This site on an alpha/beta hydrolase from Bacteroidota poses a mixed chemical problem. Its helices and loops present leucine, isoleucine, methionine and phenylalanine side chains, while an adjoining strand offers polar backbone groups. A binder, here a nanobody, has to cover the nonpolar surface without leaving those groups unpaired.

Target sequence: EQMIALAKMPFDFGDANISKITAPVLIISGDNDGLDKIELIKTYQLLGGAVAADLGAMPKSQLAIVPAQGHVTLMMQTATILNYLDSFLK

Starting nanobody sequence: EVQLVESGGGLVQAGDSLRLSCTASGRISNILFIAWFRQAPGKEREFVSVIQSYDGSTDYADSVRGRFSISADSAKNTVYLQMNSLKPEDTAVYYCAVFQSFSSSPIILTRENIHWGQGTQVTVSS

Here is the predicted structure of the unmutated complex.
């Protein structure tokens, strides 16, 4: 039963699909951007994320869900995005 | 494949101005922002300035705020950095970078989707 699908925007990687991404990925989403956060977390898990890293290696892919952001307002948060990029690129 | 070419660097005196250009070969979809970085000998690369693709808003490192100005001409696929009141401390190789997302929502970035130019040397003598 897909009762939730009507209330959420479809999650889409544009022209890419997750199985084709072999490099580490940084994903940044607003907490109120209209995307299904359960599906977003599942996608991050497929990239090797959402693990208990204190007992093992830190996954190379990273996820940020930014509080109090929609899609448009997140795109305008240049300093925040650059800060995550600086960490990701190290 | 996208290539970025910086130009406009050179040797100038303190107090002079220079304008750097960064031109892209072809179009890049889902550009998040375009930025200038610089790297002085023996130092780490540092952020200089950024222009947001969505609304054209700009930001600057504190060391250059009020002296440098970033702008874009999308018809020419070119981003500029106007550098006024240059100081010896501004001596560096300047790089432009285009940050491309795989998707507009969410933002999805990899190292391969950050496009760097080869750099242009700016030398400011006192």

All structures and effects on binding described here are computed, and none is measured in a laboratory. Residues are numbered sequentially along each chain, not by an antibody scheme. Each mutant carries substitutions in the nanobody and is compared with the template, the best design up to that point.

At the start, the nanobody's CDR3 pairs with the target strand, Ile107 with target Ile28 and Leu109 with target Leu26. CDR1, CDR2 and framework Phe47 cover the helical surface around target Met75, Thr78, Ile81, Leu82 and Leu85.

## Mutant 1: position 102

Changing phenylalanine 102 to methionine in CDR3 is predicted to strengthen binding. The phenylalanine makes no lasting contact, whereas methionine rests against target Phe13 and Ile21. Its flexible chain probably reaches a nonpolar patch that the rigid ring misses. This mutant becomes the template.

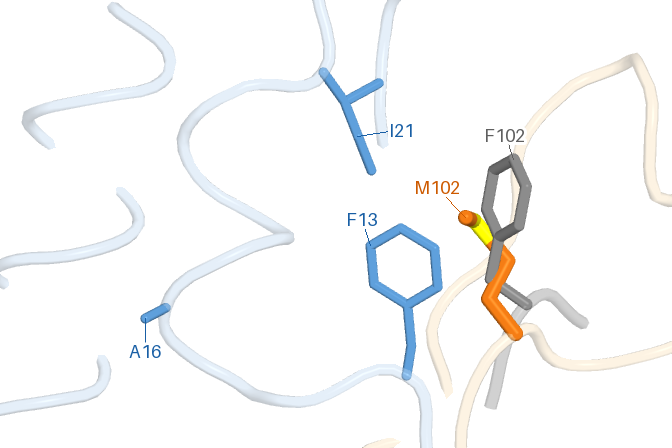
Phenylalanine 102 to methionine near target Phe13, Ala16 and Ile21, with the old side chain gray, the new one orange and target residues blue. Dashes in these pictures mark polar contacts in a single prediction; the discussion ignores those that don't recur across predictions.

## Mutant 2: position 33

Phenylalanine 33 to methionine, in CDR1, leaves predicted binding about the same. The ring spans target Thr78, Ile81, Leu82 and Leu85, while methionine keeps only Ile81 and Leu82. New contacts from binder Leu32 to target Ile81 and binder Phe99 to target Leu89 may compensate. The template stands.

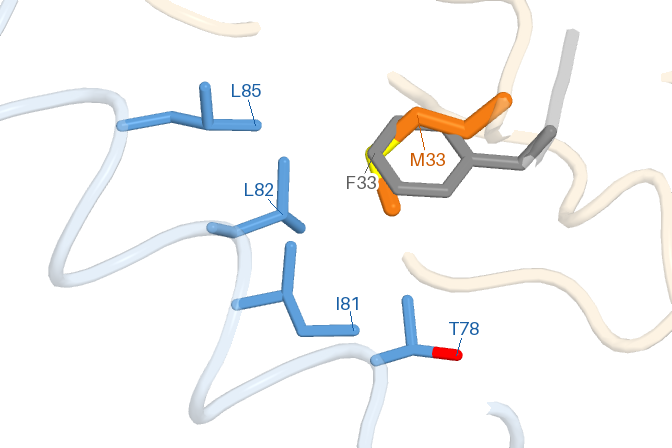
Phenylalanine 33 to methionine beside target Thr78, Ile81, Leu82 and Leu85.

## Mutant 3: positions 28, 101 and 105

With isoleucine 28 to valine in CDR1, and serine 101 to proline and serine 105 to asparagine in CDR3, the nanobody is predicted to bind better. Asn105 keeps the serine's contact with target His71, adds Leu35 and hydrogen-bonds to the backbone of target Asp33. Val28 only grazes the target, and position 101 has no stable contact before or after. Elsewhere, binder Ile31 and Ile34 reach target Leu6. The longer reach of the amide is a plausible cause, but no substitution is tested alone. All three enter the template.

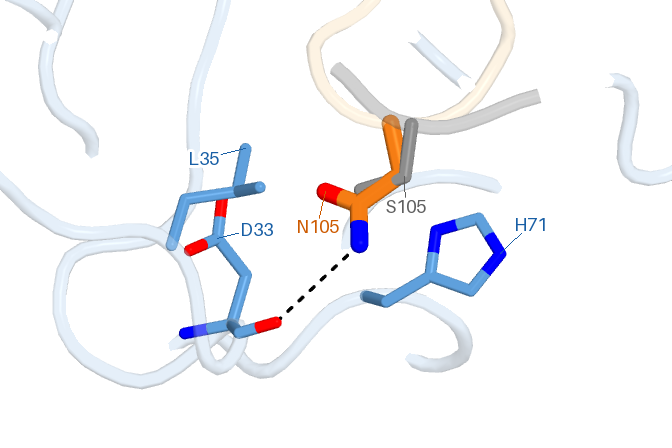
Serine 105 to asparagine beside target Asp33, Leu35 and His71.

## Mutant 4: positions 53, 54 and 57

Serine 53 to threonine, tyrosine 54 to serine and serine 57 to tyrosine, all in CDR2, are together predicted to weaken binding. Position 54 loses its contact with target Met76, and position 53 its faint one with Ala7. Tyr57 picks up target Met76 and Thr78, but the nanobody shifts and CDR1 loses contacts with target Leu6 and Thr78. The relocated ring may be a poor replacement, although the effects cannot be separated. The template is retained.

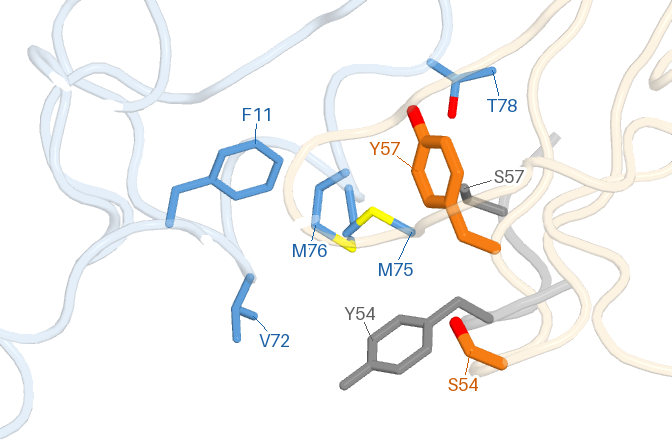
Tyrosine 54 to serine and serine 57 to tyrosine near target Met75, Met76 and Thr78.

## Mutant 5: position 33

On the current template, phenylalanine 33 to methionine again makes little difference to predicted binding. Methionine now touches only target Ile81, and binder Ile31 and Ser74 lose contacts near the target's N-terminus. The contacts do not explain why these losses are tolerated. Phe33 stays.

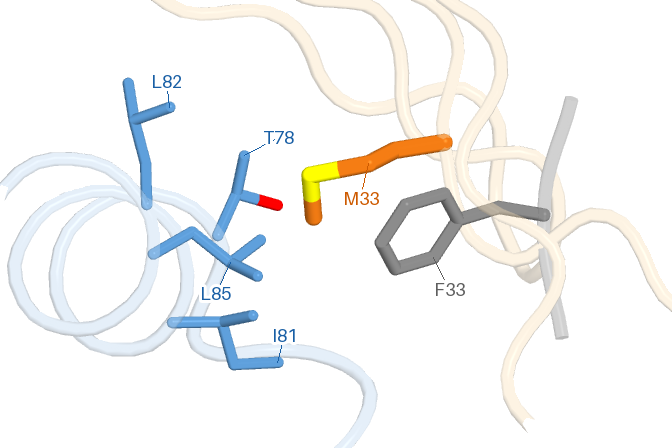
Phenylalanine 33 to methionine with target Thr78, Ile81, Leu82 and Leu85.

## Mutant 6: positions 99, 107 and 110

The CDR3 mutant combining phenylalanine 99 to tryptophan, isoleucine 107 to valine and threonine 110 to leucine is predicted to bind far worse. Trp99 and Leu110 keep their predecessors' contacts with target Leu85 and Val25, respectively. Val107 still pairs with the backbone of target Ile28 but no longer reaches Leu74 or Ile81, and the binding orientation changes. Shortening this side chain may leave a cavity, though the larger residues at 99 and 110 could also be responsible. None is kept.

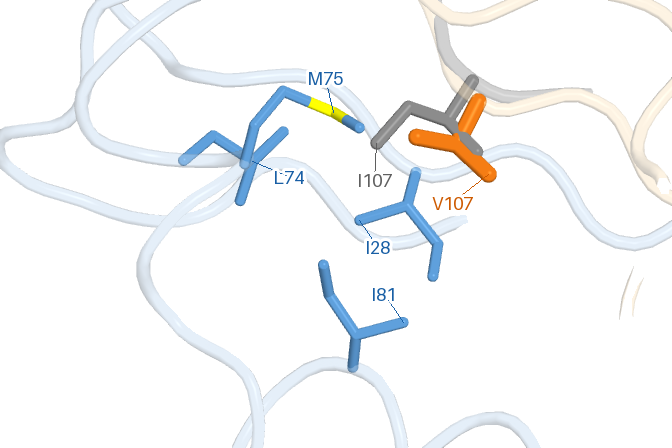
Isoleucine 107 to valine among target Ile28, Leu74, Met75 and Ile81.

## Mutant 7: position 33

Phenylalanine 33 to tyrosine is predicted to weaken binding. The ring still meets target Thr78, Ile81 and Leu85 but loses Leu82, and other binder contacts with target Leu6 and Met76 disappear. Since methionine is tolerated with less packing, the likelier problem is the added hydroxyl, which brings bulk and polarity to a largely nonpolar patch. The template is unchanged.

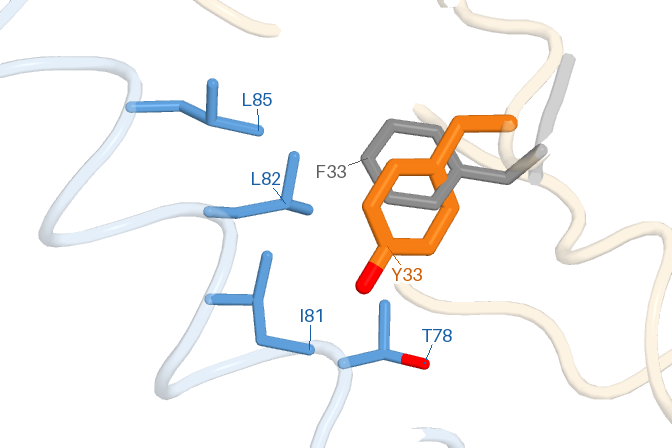
Phenylalanine 33 to tyrosine beside target Thr78, Ile81, Leu82 and Leu85.

## Mutant 8: position 109

Predicted binding is essentially unaffected by leucine 109 to isoleucine in CDR3. Both residues pair with the backbone of target Leu26 and lie against Leu85, so the branching of the side chain appears to matter little. Leu109 remains.

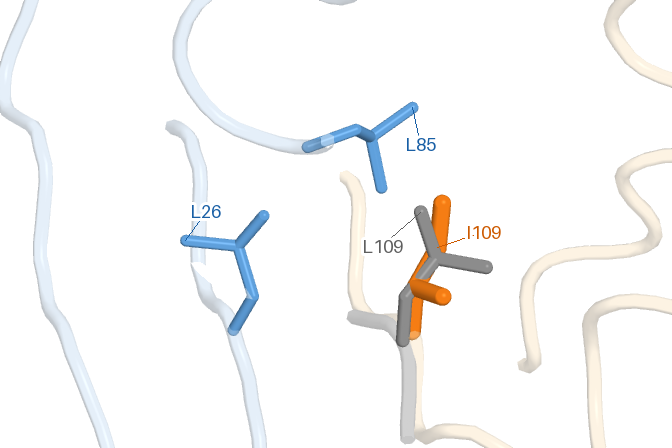
Leucine 109 to isoleucine next to target Leu26 and Leu85.

## Mutant 9: position 109

Leucine 109 to methionine is likewise predicted to bind about as well as the template. The pairing with target Leu26 and the contact with Leu85 both persist, suggesting that several nonpolar side chains of this size serve equally. The substitution is not adopted.

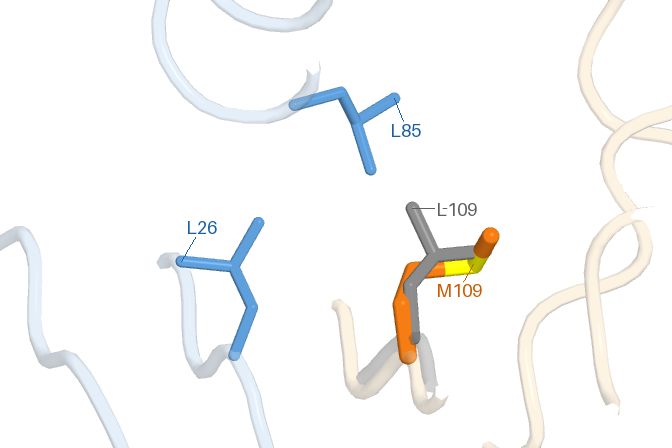
Leucine 109 to methionine next to target Leu26 and Leu85.

## Mutant 10: position 52

Glutamine 52 to serine, in CDR2, is predicted to strengthen binding. Glutamine hydrogen-bonds to the backbone of target Met75, whereas serine merely brushes Thr78, so the contacts do not account for the gain. A smaller side chain might let the loop settle more easily against the target. This mutant is the new template.

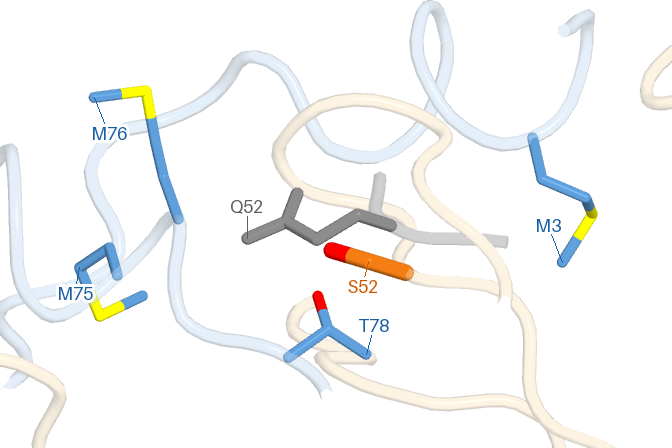
Glutamine 52 to serine near target Met3, Met75, Met76 and Thr78.

## Mutant 11: position 104

Serine 104 to valine, in CDR3, has no appreciable effect on predicted binding. Serine touches target Phe11 and Met75 and hydrogen-bonds to the Phe11 backbone. Valine gives up Phe11, keeps Met75 and adds target Leu6 and His71, apparently an even trade of a polar bond for packing. Ser104 is retained.

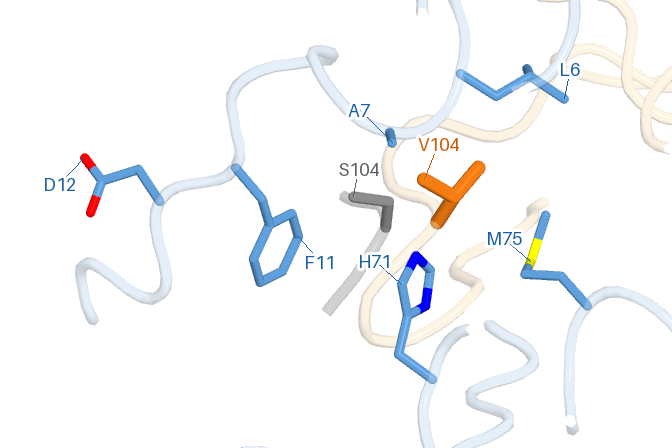
Serine 104 to valine near target Leu6, Phe11, His71 and Met75.

## Mutant 12: positions 104, 107 and 111

Serine 104 to asparagine, isoleucine 107 to arginine and arginine 111 to histidine, all in CDR3, yield a mutant predicted to bind far worse. It cannot be placed reliably on the target, so its contacts are unknown. In the template, Ile107 sits among target Leu74, Met75 and Ile81, and Arg111 hydrogen-bonds to the backbone of target Phe88 and Leu89. Burying a charge at 107 would be costly, and histidine may be too short at 111, but neither idea is tested separately. The template stands.

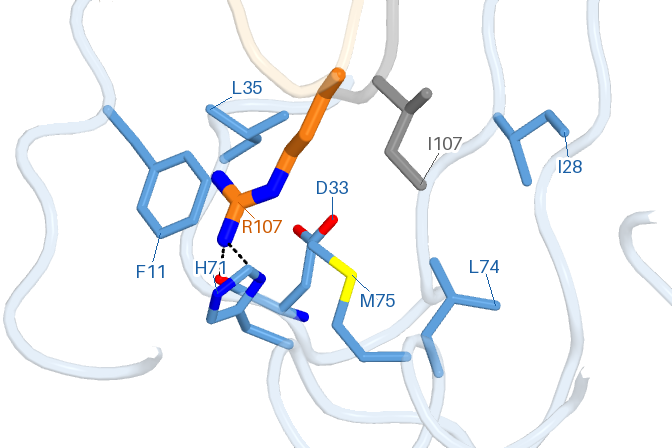
Isoleucine 107 to arginine with target residues including Ile28, Leu74 and Met75.

## Mutant 13: position 53

After serine 53 to arginine in CDR2, predicted binding is about the same. Serine skims target Met3, Ile4 and Ala7, and arginine just as lightly meets Gln2 and Met3. The position seems peripheral enough to accept a long, charged side chain. Ser53 stays.

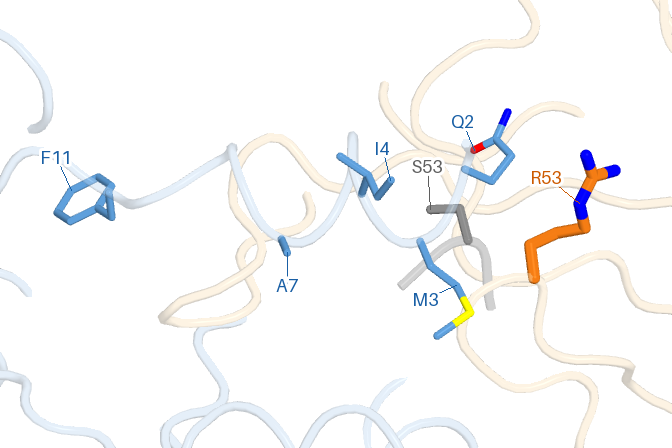
Serine 53 to arginine near target Gln2, Met3, Ile4 and Ala7.

## Mutant 14: positions 31, 55 and 109

Isoleucine 31 to phenylalanine in CDR1, aspartate 55 to histidine in CDR2 and leucine 109 to methionine in CDR3 are jointly predicted to weaken binding. Position 31 trades a marginal contact with target Phe11 for one with Leu6. His55 stays on target Met76 and adds a hydrogen bond to its backbone, while Met109 preserves the leucine's contacts. Met109 alone is neutral on an earlier template, which points toward 31 or 55, but the contacts reveal no clear cause. None is carried forward.

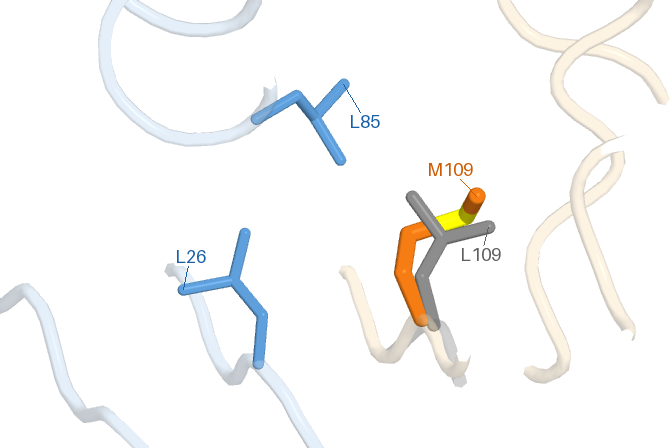
Leucine 109 to methionine beside target Leu26 and Leu85.

## Mutant 15: position 55

With aspartate 55 to glycine, the nanobody is predicted to bind far worse. Aspartate lies against target Met76, glycine makes no lasting contact, and binder Val50 also leaves target Leu82. Removing the side chain probably both uncovers Met76 and loosens CDR2. Asp55 is kept.

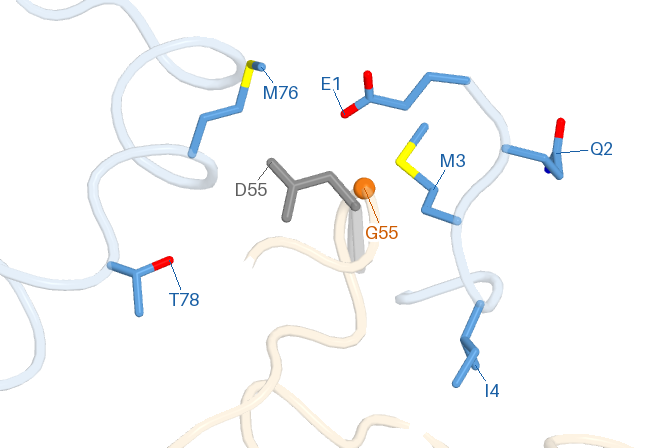
Aspartate 55 to glycine near target Met3, Met76 and Thr78.

## Mutant 16: position 53

Serine 53 to threonine leaves predicted binding much as it is. Threonine replaces faint contacts with target Met3, Ile4 and Ala7 with packing against Leu6, to no evident benefit. As with arginine, the position appears tolerant, and the template is unchanged.

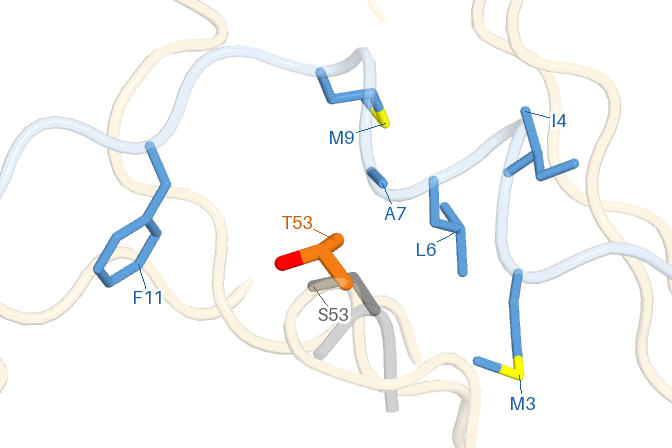
Serine 53 to threonine near target Met3, Ile4, Leu6 and Ala7.

## The final design

The best design is mutant 10, which carries Val28, Ser52, Pro101, Met102 and Asn105. It is predicted to bind far better than the starting nanobody, and its interface is modelled with confidence.

Final sequence: EVQLVESGGGLVQAGDSLRLSCTASGRVSNILFIAWFRQAPGKEREFVSVISSYDGSTDYADSVRGRFSISADSAKNTVYLQMNSLKPEDTAVYYCAVFQPMSSNPIILTRENIHWGQGTQVTVSS

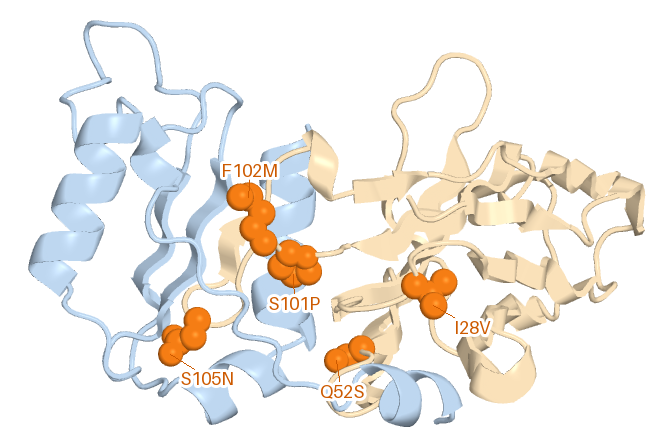
The final complex, with the target pale blue, the binder pale orange and side chains that differ from the start as orange spheres.

## What the target wants from a binder

The predictions favor a CDR3 that pairs with target Leu26 and Ile28 through binder positions 109 and 107. Isoleucine at 107 also reaches target Leu74, Met75 and Ile81, while leucine, isoleucine or methionine at 109 covers Leu85. Methionine is preferred to phenylalanine at 102, facing target Ile21. The best design also places Asn105 against target Leu35 and His71 and Arg111 at the backbone of Phe88 and Leu89, though neither is tested alone.

On the helical surface, the predictions favor a nonpolar phenylalanine or methionine at binder position 33, a small serine at 52, and Tyr54 and Asp55 against target Met76. Positions 53 and 104 tolerate the single substitutions tried.

Tyrosine at 33 and especially glycine at 55 are predicted liabilities. Shortening or charging the side chain at 107 and removing the ring at 54 are also best avoided, although that evidence comes only from combined substitutions.